The target was the protein GrpE from Eubacteriales, possibly just one domain of it: MNRLRGDEVTKEKIQEQSKETLQSAEQAVESESYIDAAEDAKEQQDGNGQSAETDDPVELKRRLADKSAESEEYYNRMVRLQADYDNLRRRSRLEREELLKYGSEQLIKAILPVLDNFERALASAGDGGEKFVSGVEMIHRQLKDVLNNEGVSPIPAVEEPFDPNLHDAVMQVEDSGKEENTIVEELRKGYFFKGKVIRPSMVKVAKS

The starting design was a 77-residue minibinder: SNQEKLGAEVMDLLLEALKKLLKYHEENDDGSEEAKERIAYLREKVAEFEKARAEMDISLEVLQELGNVVVEAIKQV

Structure prediction before any mutation:
């Protein structure tokens, strides 16, 4: 606005440091229309012999174009910085999620043999001590349920087609009555964790 | 006898799981008061159930309590 003494340097530094905003979207459009007006500034220097430099319509138009271009530059810089910040936030969040997933995965892998041995112990107990065995079976079910809620689920195996990404075929069985490559027996349970195979099932497959 | 064998084996397995869970929570301690209280609680429970195991204090009630501690520790992962 007007004829500013030395304070324009301070305003430029402030505007250069900050790009505002939704208000600036309309100013950015105006700034493009005033870019050609900045080239008229050379014409103004011929008229400075008198006074009224600050009232000169040509000089005021040039100053407006300069400030509009500067404002547009700050706005574009602000938009770029906002996009960069959003991308950095997204990337940082994904990296943190992967680090947490890795730590949990190692824990879950370490627990799976405990779960296997729990199941083996129950199978060996038979039906002795009905209430006691039933109580232990409930504890086992609670463990499976909480692991399932945390993203641990068994890989389907018996009666499924063999899939080398899910299953590890350690034996073949002849005369099973099943189609070739059908899983006939699960020797050790495999598990998913949060959509990833953390342990393949060990299986017997039909040969023919 | 089969009941005693099952009880001891299950207690040993639950303690093994609880110790692995304690180690996980110690390694993932974010310094919050909640994390500190969780670790202190789990250390106390490991010590409590190790003592019960050494004294052969193995009942369905003890096993159920230990199982609940393991389940809660898993939920906190």
């Amino acid at each position: 606005m007007n004829r500013l003494r030395g304070d324009e340097v301070t305003k430029e530094k402030i505007q250069e440091q900050s790009k505002e905003t939704l208000q600036s979207a309309e100013q950015a459009v105006e700034s493009e229309s005033y870019i050609d007006a900045a080239e008229d500034a050379k014409e103004q220097q011929d008229g400075n012999g008198q006074s009224a430099e600050t009232d000169d319509p040509v000089e005021l138009k040039r100053r407006l174009a300069d400030k509009s271009a500067e404002s547009e530059e700050y706005y574009n810089r602000m938009v770029r910085l906002q996009a960069d910040y959003d991308n950095l936030r997204r990337r940082s969040r994904l990296e943190r999620e992967e680090l947490l997933k890795y730590g949990s995965e190692q824990l879950i892998k370490a627990i799976l043999p405990v779960l296997d041995n729990f199941e083996r112990a129950l199978a060996s107990a038979g039906d002795g001590g009905e209430k006691f065995v039933s109580g232990v079976e409930m504890i086992h079910r609670q463990l499976k349920d909480v692991l399932n809620n945390e993203g641990v689920s068994p890989i389907p195996a018996v009666e499924e087609p063999f899939d080398p990404n899910l299953h590890d075929a350690v034996m073949q069985v002849e005369d099973s009555g099943k189609e070739e490559n059908t899983i006939v027996e699960e020797l050790r349970k495999g598990y998913f964790f949060k959509g990833k195979v953390i342990r393949p099932s060990m299986v017997k497959v039909a040969k023919s | 006898s089969n009941q005693e064998k099952l009880g001891a084996e299950v207690m040993d397995l639950l303690l093994e799981a609880l110790k692995k869970l304690l180690k996980y929570h110690e390694e993932n301690d974010d310094g919050s008061e909640e994390a500190k209280e969780r670790i202190a609680y789990l250390r106390e429970k490991v010590a409590e159930f190790e003592k019960a195991r050494a004294e052969m204090d193995i009942s369905l009630e003890v096993l159920q309590e230990l199982g609940n501690v393991v389940v809660e520790a898993i939920k906190q992962v």

The site was a largely hydrophobic, helical surface of GrpE. Binder helix 1 ran along the target's L107, I111, V114, F118 and A121, while helix 3 lay against the target's I139, V146 and L147. Both helices met the target's F132. All structures and changes in binding described here were computed, and none was measured.

## Mutant 1: L6F

L6, early in binder helix 1, rested on the target's A121, A125, F132 and V136. The L6F variant's predicted affinity was maintained. The ring kept those neighbors and also reached the target's L122 and V133, so there appeared to be room for it, but no clear benefit. The starting design remained the running best.

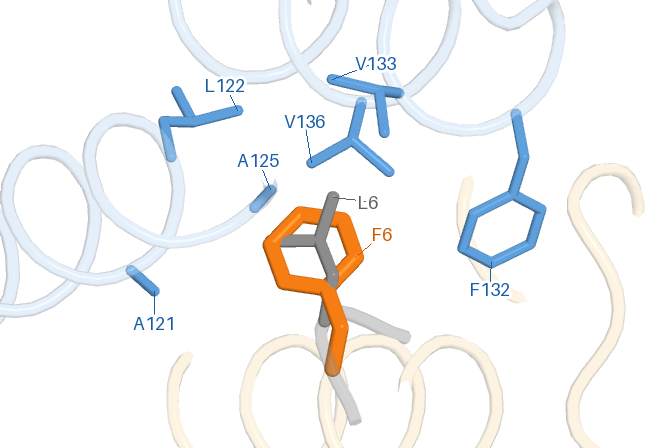
L6F beside target A121, L122, A125, F132, V133 and V136, with the old side chain in gray, the new one in orange and target residues in blue. Throughout, dashed lines are the polar contacts of just the one model drawn; the text follows the consensus of the predictions, so the two can differ.

## Mutant 2: V10D

V10, a turn further along helix 1, sat against the target's F118 and V136. With V10D, modelled binding was weaker than that of the running best. The binder could not be placed with confidence, probably because burying a carboxylate among hydrophobic side chains costs it its water and offers nothing in return.

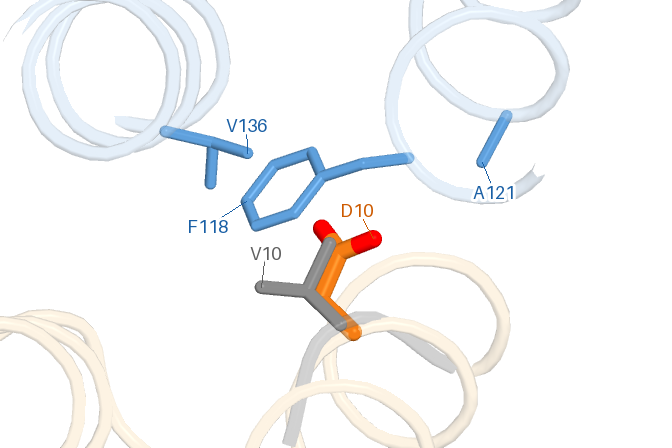
V10D with target F118, A121 and V136.

## Mutant 3: H25F

H25, late in helix 1, had no lasting contact with GrpE. Once H25F was made, the binder was predicted to grip the target more tightly. F25 also stayed off the interface, although the binder's L6 now touched the target's V133. Phenylalanine may have improved the binder's own packing, but the contacts do not establish that. H25F was carried forward.

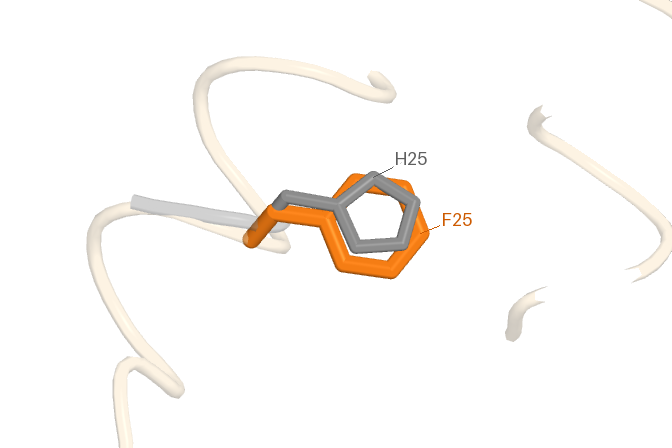
H25F, with no target residue near enough to be drawn.

## Mutant 4: V10A

This replacement trimmed the valine lying on the target's F118 and V136. In the model, the V10A variant engaged the target about as strongly as the running best did. Alanine kept F118 and lost V136, while the binder's L6 picked up the target's L122. Given the aspartate result, staying nonpolar seemed to matter more here than size. V10 was retained.

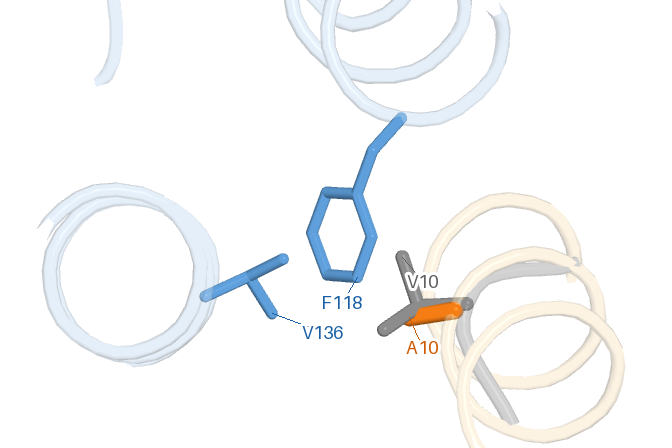
V10A with target F118 and V136.

## Mutant 5: L13V

L13, in the middle of helix 1, contacted the target's V114, N117 and F118. With L13V, the binder was expected to bind worse. Valine touched the same residues, but the binder's L14 lost target I139 and its K20 gained target V114. A shorter, beta-branched side chain may have filled the space less well and subtly altered how the helix sat.

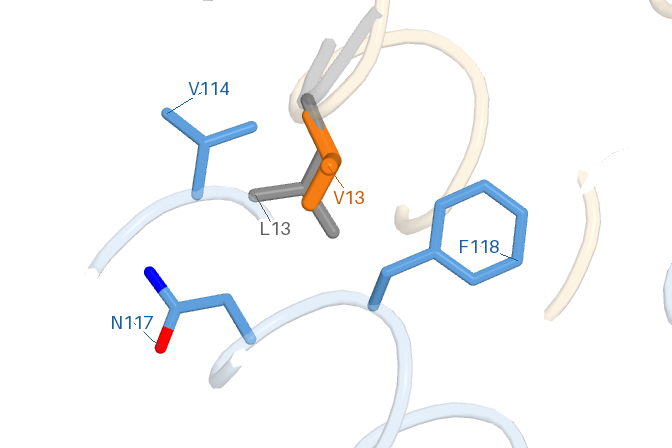
L13V with target V114, N117 and F118.

## Mutant 6: G7A/Y24H

Both positions were in helix 1, where G7 grazed the target's F132 and Y24 lay across its G103, S104 and L107. Predicted binding after G7A/Y24H was sharply reduced. No reliable pose emerged. The added methyl might have crowded a tight spot, or histidine might have covered less surface than tyrosine, but the effects could not be separated.

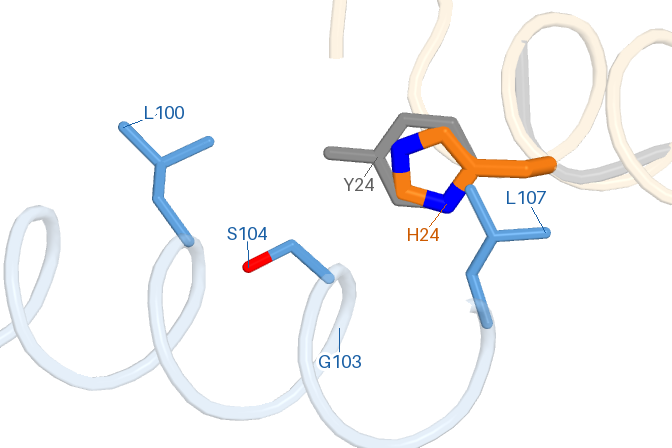
Y24H laid onto the earlier design's pose, with target L100, G103, S104 and L107.

## Mutant 7: L6I/E9R

The binder's L6 nestled among the target's A121, A125, F132, V133 and V136, and its E9 touched A121. The L6I/E9R variant's predicted affinity fell steeply, and its position on the target became uncertain. Isoleucine branches closer to the backbone than leucine, while arginine reversed a charge near the target's R120. Either could have been responsible.

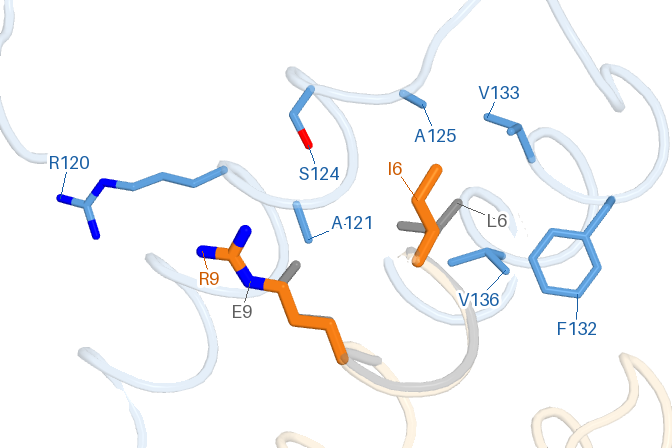
L6I/E9R with target R120, A121, S124, A125, F132, V133 and V136.

## Mutant 8: L6F/I58V

L6 occupied the same hydrophobic patch, while I58, in the loop before binder helix 3, made no persistent target contact. Modelled binding for L6F/I58V was better than that of the running best. F6 again added the target's L122, V58 brushed its F132, and the binder's V70 gained target L143.

L6F alone had made no clear difference, but that was before H25F, and I58V was never tried alone. The gain therefore belonged to the pair, and both joined H25F in the running best.

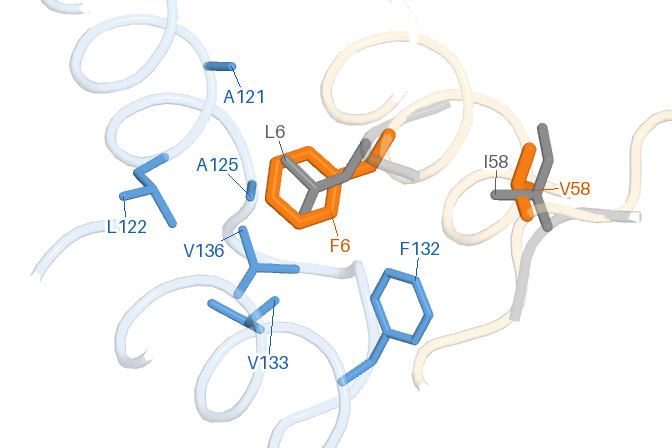
L6F/I58V with target A121, L122, A125, F132, V133 and V136.

## Mutant 9: Y24K

The binder's Y24 covered the target's G103, S104 and L107 at one end of the site. Once Y24K was made, the predicted grip was far looser, and the model found no convincing placement. A flexible, charged lysine was probably a poor substitute for a broad ring lying on a helix. The earlier mutant containing Y24H was consistent with that reading.

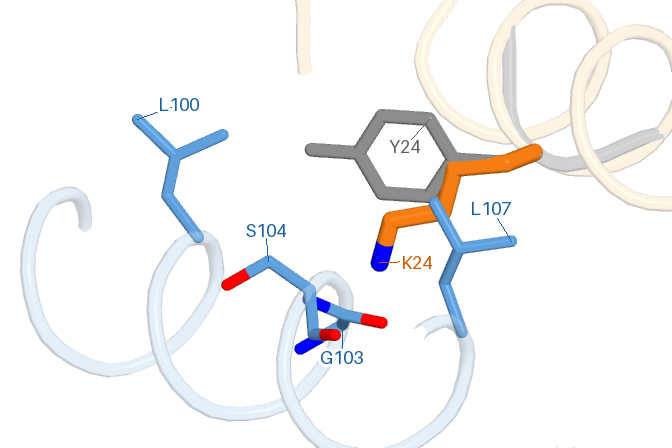
Y24K laid onto the earlier design's pose, with target L100, G103, S104 and L107.

## Mutant 10: E16K

E16, on helix 1, leaned against the target's V114. The E16K variant was predicted to engage the target much less strongly than the running best did. Lysine still touched V114, and the binder's Y24 lost target S104, which hardly explained so large a drop. A positive charge may have been unfavorable here, although no repelling partner was identified.

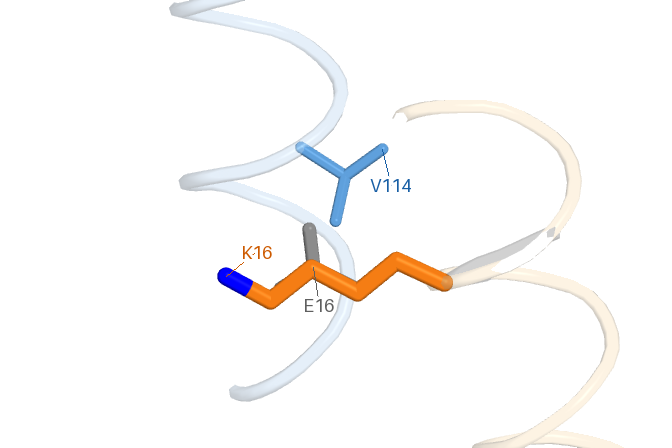
E16K with target V114.

## Mutant 11: L60Y/I74L

These replacements lay at opposite ends of helix 3, where L60 met the target's F132 and G135, and I74 met its V146 and L147. With L60Y/I74L, the binder was expected to bind far worse. It had no dependable pose. Tyrosine may have been too bulky against the target's glycine, or leucine the wrong shape for the other patch; neither was tested alone.

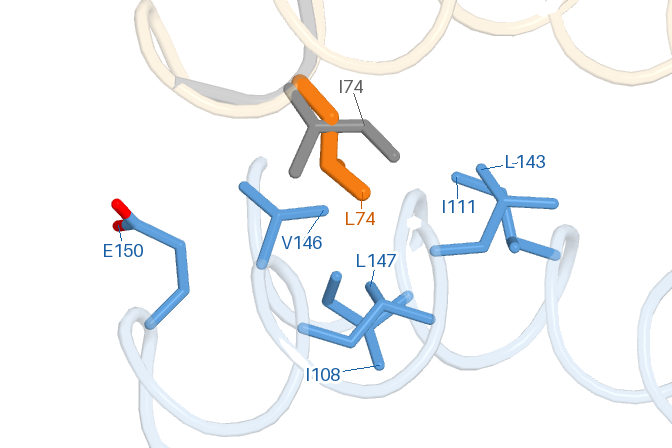
I74L laid onto the earlier design's pose, with target I108, I111, L143, V146, L147 and E150.

## Mutant 12: F6Q

The binder's F6 filled the patch formed by the target's A121, L122, A125, F132, V133 and V136. Computed binding after F6Q was greatly reduced. The binder shifted, leaving glutamine only skimming the target's A125, G126, G128 and F132. Farther away, binder Y24 lost target S104 and binder V70 lost target L143. A polar amide apparently could not anchor the helix as leucine or phenylalanine had.

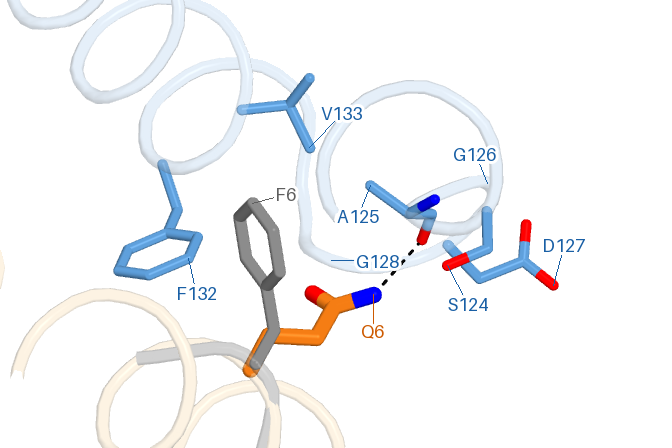
F6Q with target S124, A125, G126, D127, G128, F132 and V133.

## Mutant 13: I74V/K75A

Near the end of helix 3, I74 contacted the target's V146 and L147, and K75 also lay against V146. The I74V/K75A variant's predicted affinity decreased markedly, with no trustworthy pose. Both replacements shortened side chains, so together they plausibly removed too much nonpolar surface from around the target's V146. Their individual shares were unknown.

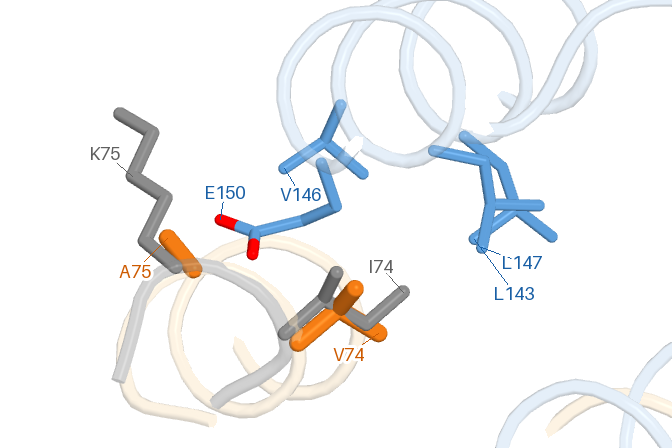
I74V/K75A with target L143, V146, L147 and E150.

## Mutant 14: Q3V

Q3, at the start of helix 1, touched the target's F132. Modelled binding for Q3V was far worse than that of the running best, and the arrangement of the complex was unresolved. Valine may have lacked the reach of glutamine, and it is also less favorable in a helix. Greater hydrophobicity next to an aromatic ring was evidently not enough.

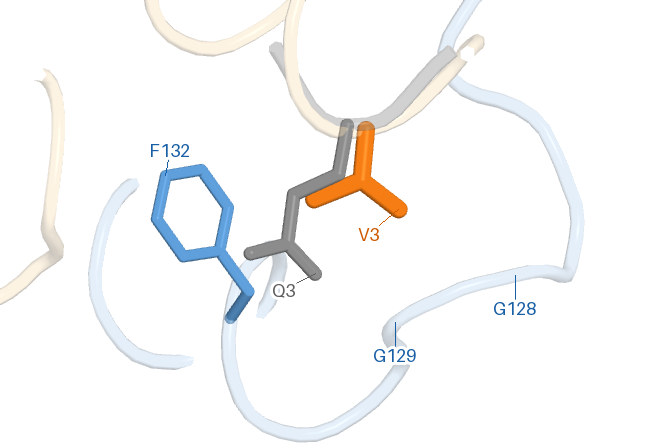
Q3V with target G128, G129 and F132.

## Mutant 15: M56G

M56, in the loop before helix 3, did not regularly touch GrpE. Once M56G was made, the binder was predicted to grip the target far more tightly. G56 did not engage the target either, so contacts offered no explanation. Glycine allows backbone angles that other residues resist, and it may have let the loop position helix 3 more comfortably. M56G entered the running best.

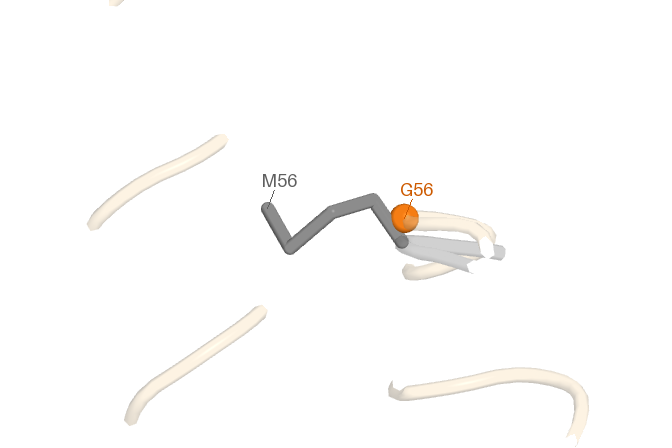
M56G, with no target residue close enough to be shown.

## Mutant 16: E16Q/A17I

On helix 1, E16 rested against the target's V114 and A17 only just reached it. The E16Q/A17I variant engaged the target about as strongly as the running best in the predictions. Q16 kept V114, and I17 settled against target I111 and V114, but the binder's L21 lost I111, suggesting that one contact had been traded for another. In this pairing at least, position 16 did not need a negative charge. Neither replacement was kept.

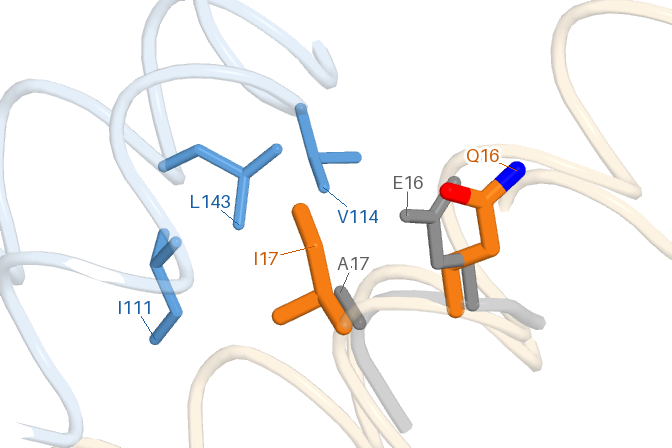
E16Q/A17I with target I111, V114 and L143.

## Mutant 17: E9A/E34I

E9 on helix 1 touched the target's A121, while E34 on helix 2 was off the interface. With E9A/E34I, the binder was expected to bind about equally well. Neither new residue held a contact with GrpE, which suggested that the one made by E9 was dispensable. The running best did not change.

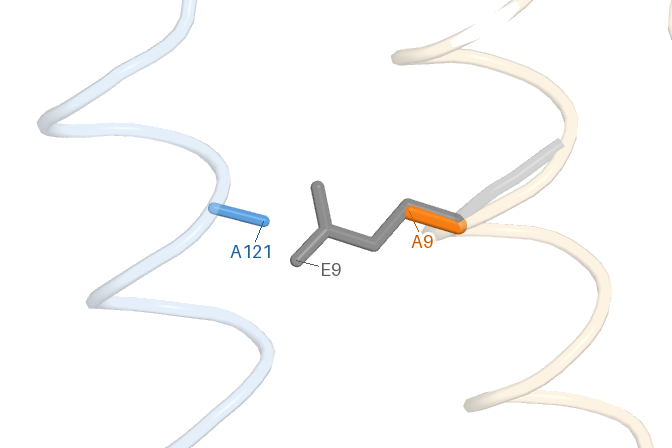
E9A with target A121.

## Mutant 18: Q3E

The binder's Q3 now lay against the target's G128 and F132. Predicted binding after Q3E was essentially unchanged. Glutamate kept F132, lost G128 and came near the like charge of the target's E130. Unlike valine, it preserved glutamine's length and polar tip, which may have been what this position needed. Q3 stayed.

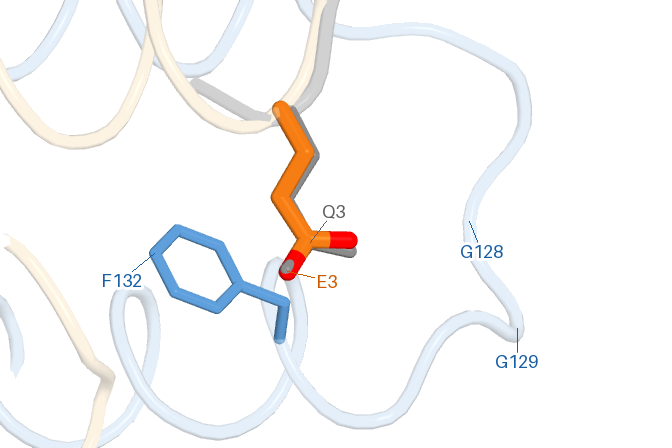
Q3E with target G128, G129 and F132.

## The resulting design

The best design overall carried L6F/H25F/M56G/I58V: SNQEKFGAEVMDLLLEALKKLLKYFEENDDGSEEAKERIAYLREKVAEFEKARAEGDVSLEVLQELGNVVVEAIKQV

It was predicted to bind far better than the starting design, with a confidently modelled interface. Of its replacements, only F6 sat squarely against GrpE.

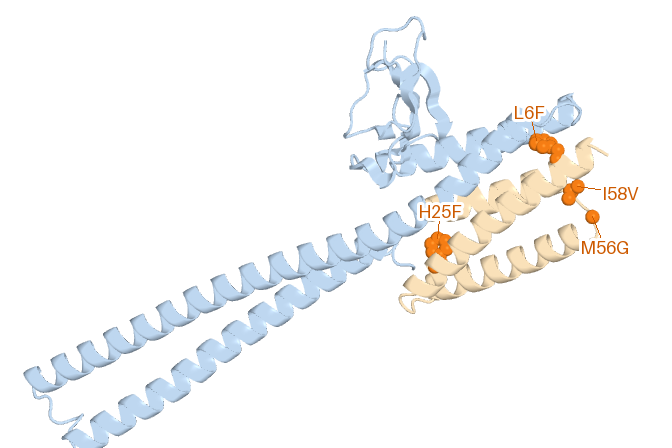
The final complex, with the target in pale blue, the binder in pale orange and side chains that differ from the start as orange spheres.

## What this target wants

The predictions favored a hydrophobic stripe along binder helix 1. That meant phenylalanine or leucine at position 6 against the target's F132 and V136, valine or alanine at 10 against its F118, leucine at 13 against its V114 and F118, and tyrosine at 24 over its G103, S104 and L107. Position 3 suited a long polar side chain, either glutamine or glutamate.

On helix 3, they favored keeping L60 against the target's F132, and I74 and K75 against its V146, though that evidence came only from paired replacements. Away from the interface they favored F25 and especially G56, possibly through effects on the binder's own shape.

They argued against glutamine at binder position 6, aspartate at 10, lysine at 16 or 24, and valine at 3 or 13. Added contacts alone did not reliably improve predicted binding, and the loop and the residues off the binding face deserved as much attention as those on it.